User: The target is a cytosolic protein from Bacillaceae.

Target sequence: MNRFKKQCETSDNHKEPELRTRYYKANFQQVFQTVEKILGTDPSVTVVSISSEHGEISAETHDGIPAFLVVTVITLRPYETAVDILLSSEKFYIAGAYPIIKNKVSDLYSKLGESLPAAGSGKYGN

Starting antibody Fv, numbered sequentially along each chain: VH: QVQLQESGPGLVAPSQSLSITCTVSGFSLTSYAVNWVRQPPGKGLEWLGMIYNSGTAYYNSALKSRLSISKDNSKSQVFLKMNSLHTDDTARYYCAREYENGMDYWGQGTTVTVSS VL: DIVLTQSPASLSASVGETVTITCRASGNIYNGLAWYQQKQGKSPQLLVYYASKLADGVPSRFSGSGSGTQYSLKINSLQPDDFGSYYCQHSSAIPYTFGGGTKLEIK

Predicted complex (target, then binder):
Amino acid sequence: MNRFKKQCETSDNHKEPELRTRYYKANFQQVFQTVEKILGTDPSVTVVSISSEHGEISAETHDGIPAFLVVTVITLRPYETAVDILLSSEKFYIAGAYPIIKNKVSDLYSKLGESLPAAGSGKYGN
Amino acid sequence: QVQLQESGPGLVAPSQSLSITCTVSGFSLTSYAVNWVRQPPGKGLEWLGMIYNSGTAYYNSALKSRLSISKDNSKSQVFLKMNSLHTDDTARYYCAREYENGMDYWGQGTTVTVSS
Amino acid sequence: DIVLTQSPASLSASVGETVTITCRASGNIYNGLAWYQQKQGKSPQLLVYYASKLADGVPSRFSGSGSGTQYSLKINSLQPDDFGSYYCQHSSAIPYTFGGGTKLEIK
């Protein structure tokens, strides 16, 4: 694990299983509104932009290390919607930023899983 | 100390508009979402709508066409506007802060009476 | 919209008794349920959020439970201060809704 990476981005083929793209048995609107609620009611988050047309929300996070967040929501099929998360720190940290930003990405997926019916992760990469 | 306080007109005539201001202190509106809830005399609680820390607002489905929620972050104020009032809109109106899927702090509420 | 059906609508009980109030949702709310207490003439106060988490300062004789569409608030060993109205409310989706309330009265 490279603890000094300043960026954590999920993908279908990510080597770390917990960072593989998550899929939900829900339509675009259900998933996008859930992401918007989680971010819009979180006091550690300042939403920067919302584009429902592009399925994208960007934000600044302020808990622990400051970071920039992008959540991307893409519907593949009527009830199969993917969520990808990018979280990046602009500052160097002596203990390394990657474990912290990775945990923040995993926590966001955990909150989504508590609110949406899961369809799997890394579906198209395996 | 977290506080919310509602300020409204008290008495309003039917067909007119209602405007209520929620003034908050002890927290930032850029960090917390705020809900609006009303309670008619002797009845239960009814959710009216909310505004996220981002400024996006959502409304009760039955009242959506008559409601508007906005805020001024620099003044620490959230605004509720309701058009086309009728007597069924008589209620105590509350604003409440949201934290972790609960409304953890409430204002004392302001009573609005809609009567000719 | 998710409808919350709260029961019973009213309940009489004595100090020291244990009572249970239920809240049934018309669809899965994924533990996004809160319970509020409202004493006469006062604002509601949060008791439980996320189905089972106790709000700060709430006595441990209050507990929430449930999942899916069925949730409960249990009050062990009732105290005089516990009498009033209780509401459930979901926040799992827009719009939020409240249950119809339960009035808890002294016997």

Expert: Every structure and binding effect here is a computer prediction, not a measurement.

User: What does S to F at position H:31, in the heavy chain, do?

Expert: This design is predicted to bind more tightly than the start. H:S31, in CDR-H1, rests against P43 in a target loop, and H:F31 keeps that partner. A phenyl ring offers proline a broader nonpolar surface, which may explain the gain even though H:N101 loses a hydrogen bond to target K37. The design becomes the baseline.

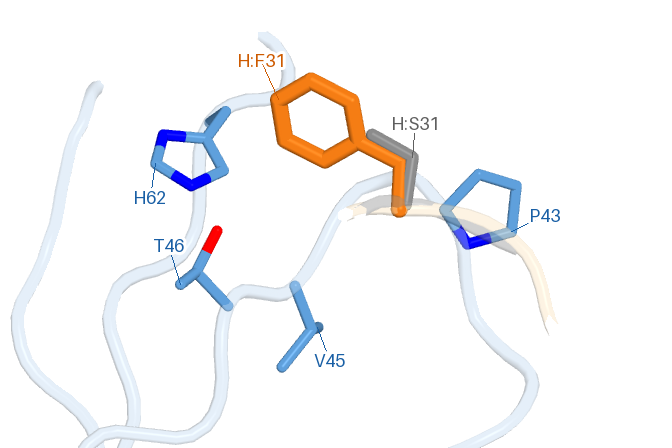
S to F at position H:31, with the old side chain gray, the new one orange, and target P43, V45, T46 and H62 blue. In every panel, a dashed line is a polar contact in that particular model; the text goes by what most predictions agree on, which may be fewer bonds.

User: What about Y to M at position H:58?

Expert: The calculation favors it over the baseline. H:Y58, in CDR-H2, lies against Q33 and hydrogen bonds to E36, both on a target helix. Methionine only grazes them, while L:I94 in the light chain gains contact with target K37. Perhaps the slimmer, flexible side chain lets its neighbors settle against the helix, outweighing the lost bond. H:M58 joins the baseline.

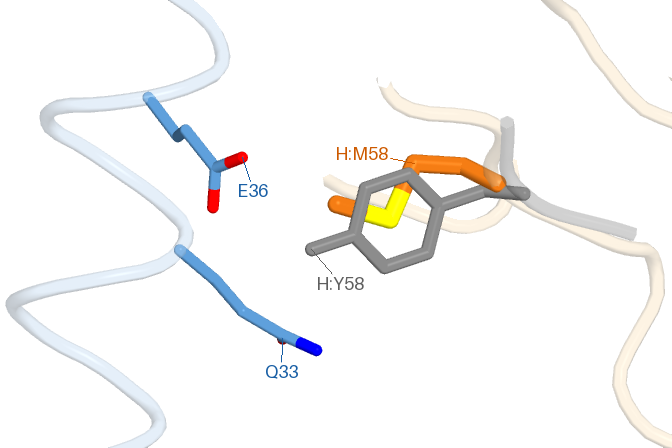
Y to M at position H:58, beside target Q33 and E36.

User: How does Y to H at position H:52 fare?

Expert: It is predicted to bind more weakly. H:Y52, in CDR-H2, lies along target E36, K37, G40 and T41. Histidine keeps all but T41, and H:M58 and L:I94 both gain contact with target Q33. Its more polar ring may be costly to bury against this helix without a hydrogen bond in return. The baseline keeps H:Y52.

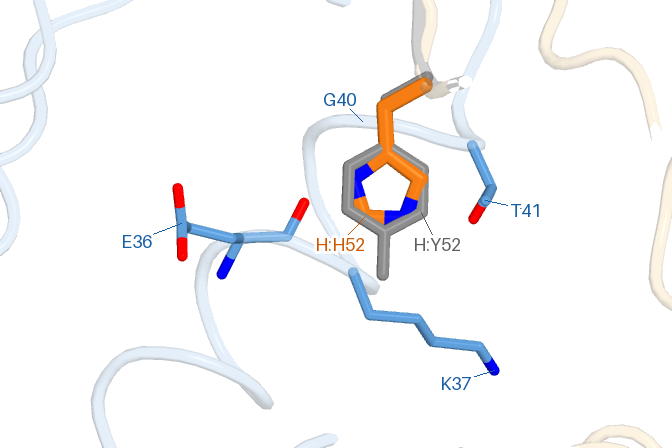
Y to H at position H:52, with target E36, K37, G40 and T41.

User: And E to T at position H:98?

Expert: That edit is expected to hurt badly. H:E98, in CDR-H3, only brushes target T41, yet with threonine the antibody cannot be placed reliably on the target. So light a contact does not explain so large a drop. Glutamate might support the loop's shape in a way that a short, branched, uncharged side chain cannot, but that is conjecture. The edit is dropped.

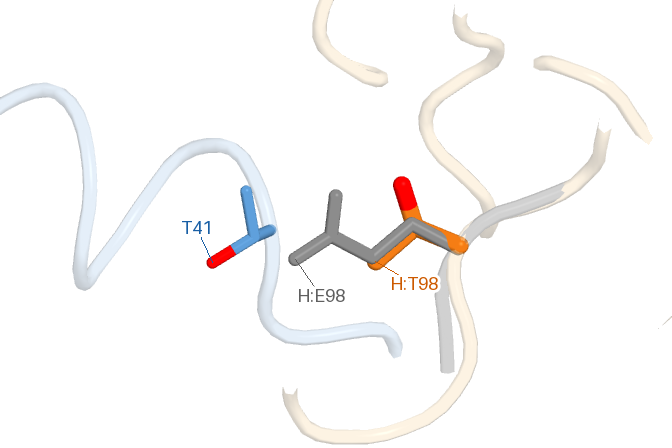
E to T at position H:98 near target T41, with the variant superimposed on the earlier design's pose.

User: What happens with Y to F at position L:30?

Expert: Predicted binding is about the same. L:Y30, in CDR-L1, touches target E114 and S115 on another helix, whereas phenylalanine touches only E114. The hydroxyl and the contact with S115 therefore seem to add little. The baseline stays as it is.

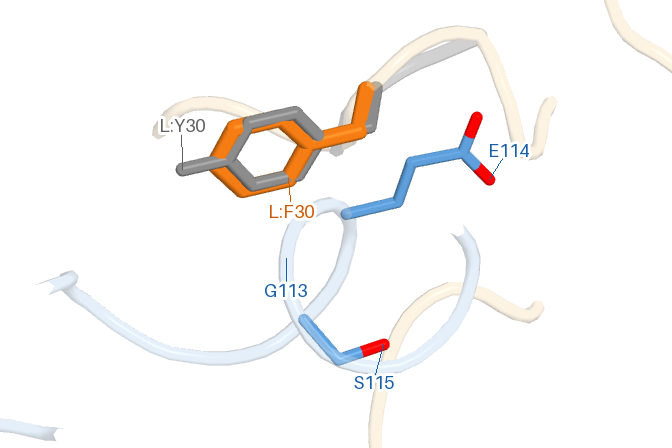
Y to F at position L:30, next to target G113, E114 and S115.

User: What does Y to F at position H:52 give?

Expert: The calculation has no clear preference. Phenylalanine covers target E36, K37, G40 and T41 just as tyrosine does, suggesting that the hydroxyl is dispensable. H:M58 and L:I94 again pick up target Q33, with no evident benefit. The edit is not carried forward.

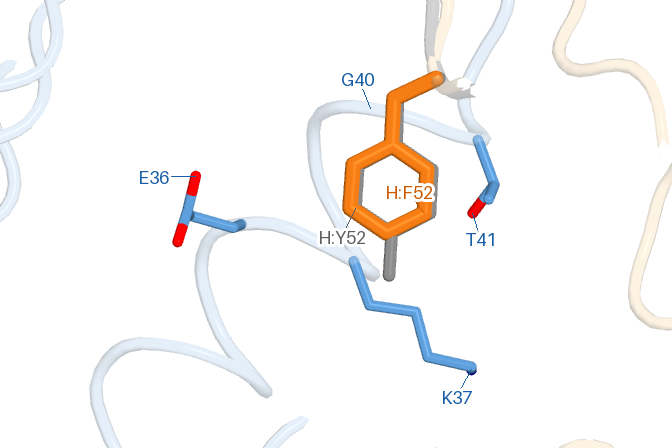
Y to F at position H:52, alongside target E36, K37, G40 and T41.

User: How about S to R at position L:92?

Expert: This design is predicted to bind far worse. The backbone of L:S92, in CDR-L3, hydrogen bonds to target S115. With arginine, the antibody shifts on the target, L:R92 finds no stable partner, and L:I94 loses target K37. A backbone bond could in principle survive a new side chain, so the likely trouble is that arginine's bulk or charge does not fit the original arrangement. L:S92 stays.

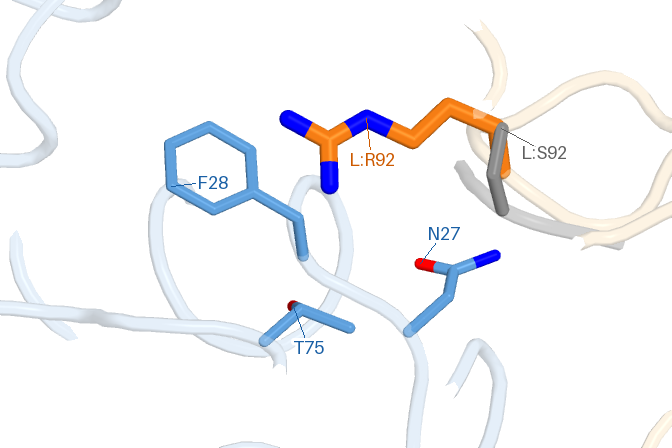
S to R at position L:92, with the old binder superimposed on the new pose and target N27, F28 and T75 drawn.

User: What comes of Y to L at position H:52?

Expert: The edit is expected to help. Leucine keeps tyrosine's contacts with target E36, K37 and G40 but gives up T41. Elsewhere, H:M58 now sits against target Q33 and K37, and L:I94 reaches Q33, although H:N53 loses a hydrogen bond to the backbone of target L39.

Histidine also loses T41, and both histidine and phenylalanine bring the Q33 contacts, so neither change accounts for the gain. A plausible reading is that this site suits a compact nonpolar side chain, which may also let H:M58 approach K37. H:L52 enters the baseline alongside H:F31 and H:M58.

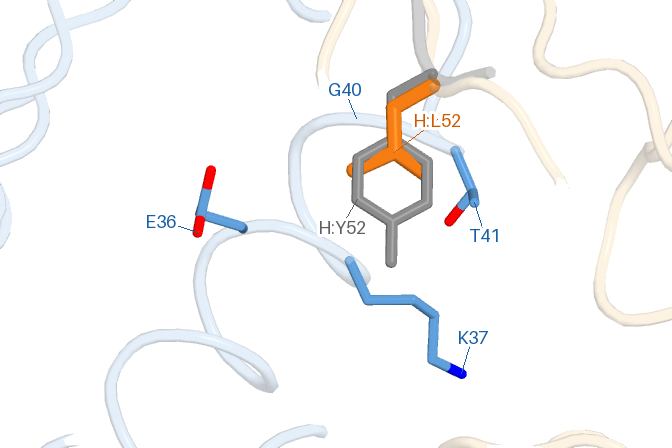
Y to L at position H:52, shown with target E36, K37, G40 and T41.

User: And Y to F at position H:32?

Expert: It is expected neither to help nor to hurt. H:Y32, in CDR-H1, leans on target P43, and phenylalanine does likewise. The ring appears to supply that contact without help from the hydroxyl. The baseline retains tyrosine.

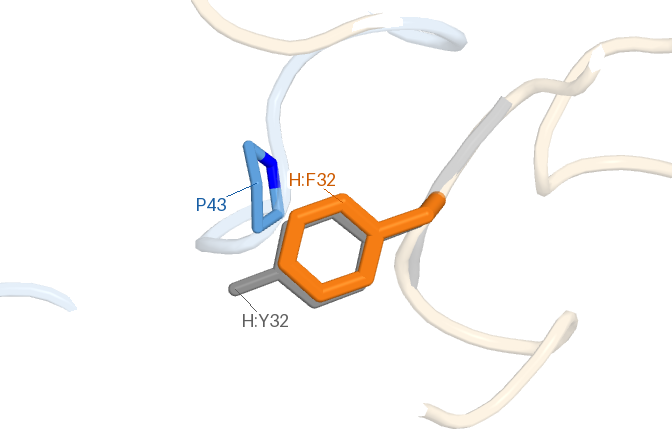
Y to F at position H:32, beside target P43.

User: What is the effect of N to A at position H:53?

Expert: It is disfavored by the calculation. H:N53, in CDR-H2, nestles against target G40, and its side chain hydrogen bonds to the backbone of target G40, D42 and V45. Alanine keeps only the bond between its own backbone and that of G40. H:A33 and H:E98 also lose contact with target T41. The amide probably anchors the antibody where the target helix ends and leaves backbone groups exposed, a job that a methyl group cannot do. H:N53 is kept.

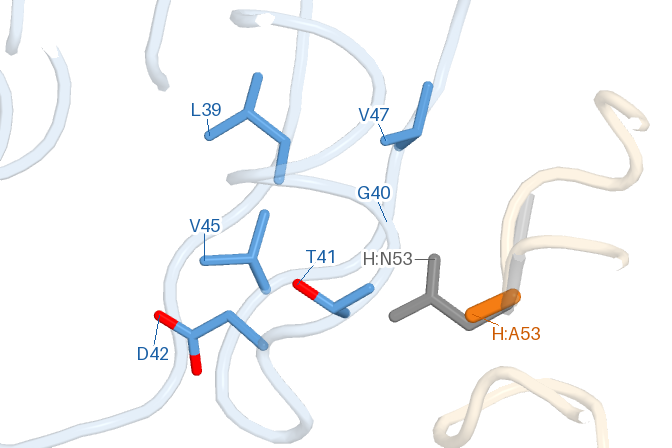
N to A at position H:53, among target L39, G40, T41, D42, V45 and V47.

User: How does N to K at position H:101 turn out?

Expert: Binding is predicted to be essentially unchanged. H:N101, in CDR-H3, only skims target K37. Lysine forms a salt bridge with target E114, while H:E98 loses contact with target T41. The new charge pair may merely repay the cost of shedding water and ordering a long side chain, or the lost contact may offset it. The edit is not adopted.

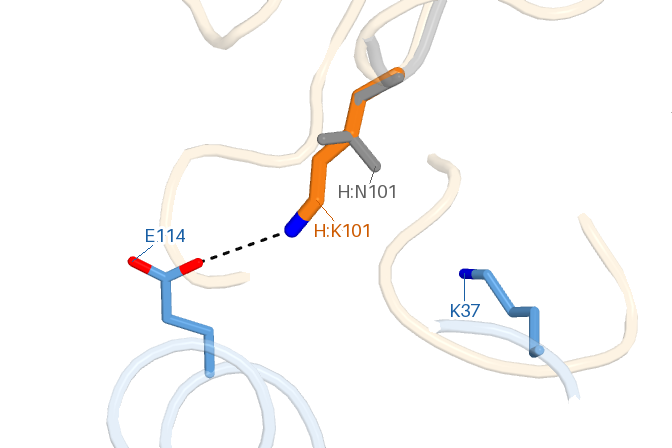
N to K at position H:101, with target K37 and E114.

User: What about M to Y at position H:58, now that H:L52 is present?

Expert: That design is predicted to bind worse than the baseline. H:M58 lies against target Q33 and K37. Tyrosine keeps the Q33 contact and hydrogen bonds to the Q33 backbone and to target E36, but loses K37. Methionine is thus favored with either tyrosine or leucine at H:52, which suggests that a flexible fit against this helix is worth more than those hydrogen bonds. H:M58 remains.

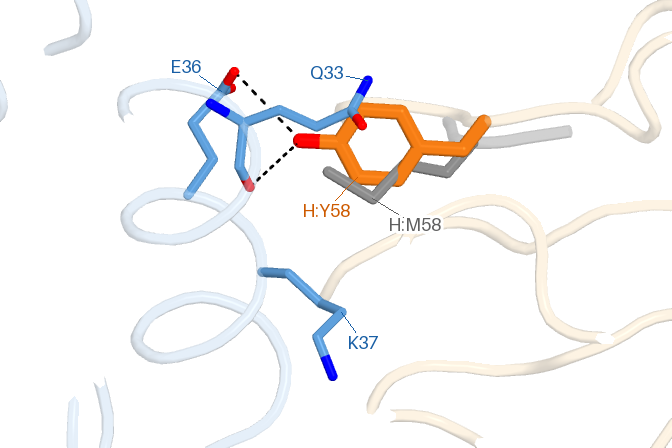
M to Y at position H:58, near target Q33, E36 and K37.

User: What does Y to W at position H:32 do?

Expert: The calculation puts it about level with the baseline. Tryptophan meets target P43 as tyrosine does, but H:Y99 loses its own contact with that proline. The larger ring may simply take over surface that its neighbor otherwise covers. H:Y32 stays.

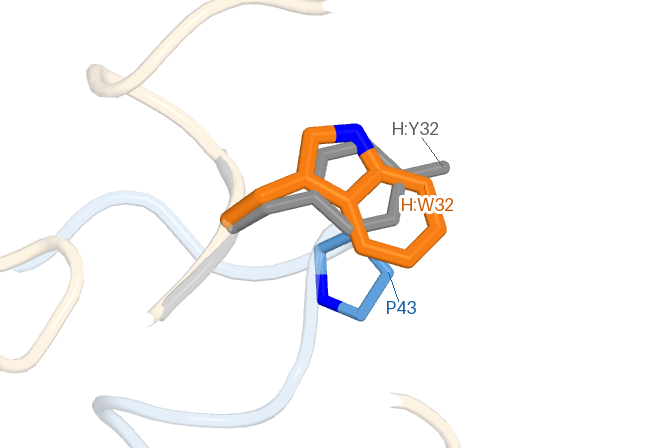
Y to W at position H:32, next to target P43.

User: And N to S at position H:101?

Expert: No real change in binding is expected. Asparagine makes only glancing contact with target K37, and the shorter serine has no lasting target partner. Together with the lysine result, this suggests that the position contributes little in this baseline, which keeps H:N101.

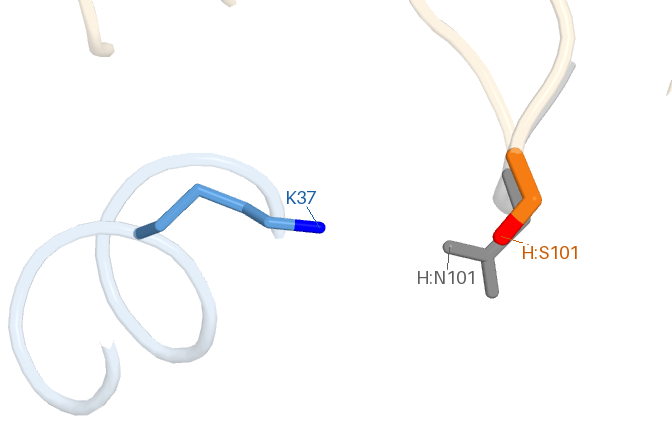
N to S at position H:101, with target K37.

User: Which design is best overall?

Expert: The best carries S to F at position H:31, Y to L at position H:52 and Y to M at position H:58. It is predicted to bind far more tightly than the start, and its interface is modelled with confidence.

Final sequence: VH: QVQLQESGPGLVAPSQSLSITCTVSGFSLTFYAVNWVRQPPGKGLEWLGMILNSGTAMYNSALKSRLSISKDNSKSQVFLKMNSLHTDDTARYYCAREYENGMDYWGQGTTVTVSS VL: DIVLTQSPASLSASVGETVTITCRASGNIYNGLAWYQQKQGKSPQLLVYYASKLADGVPSRFSGSGSGTQYSLKINSLQPDDFGSYYCQHSSAIPYTFGGGTKLEIK

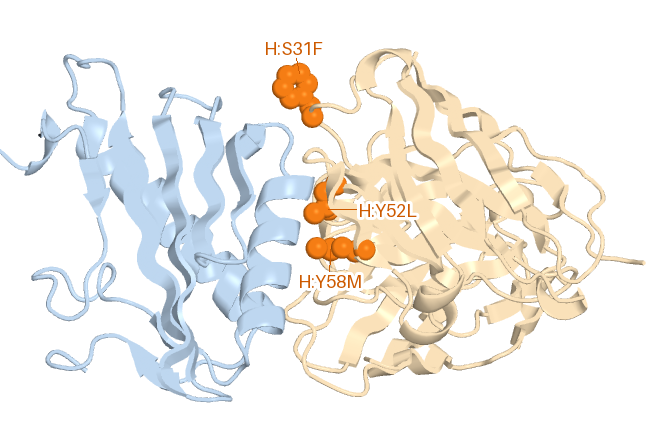
The whole final complex, with the target pale blue, the binder pale orange, and side chains that differ from the start as orange spheres.

User: What does this target want from a binder?

Expert: The predictions favor nonpolar, nonaromatic side chains against the target helix from Q33 to T41, namely leucine at H:52 and methionine at H:58, with L:I94 touching the same stretch. Around target P43 they favor phenylalanine over serine at H:31, while tyrosine, phenylalanine and tryptophan serve about equally at H:32.

Where that helix ends, they favor asparagine at H:53, whose amide bonds to the target backbone. The modelled interface also has hydrogen bonds from H:T56 to target E36, from L:Y50 to target E114, and from the L:S91 backbone to target K37, though no edit tests these positions.

The edits to avoid are histidine at H:52, alanine at H:53 and, above all, threonine at H:98 and arginine at L:92, where the calculation strongly prefers the original glutamate and serine. Extra polar contacts are no guarantee of tighter predicted binding: a salt bridge from H:101 brings no net gain, and tyrosine at H:58 is disfavored despite its hydrogen bonds.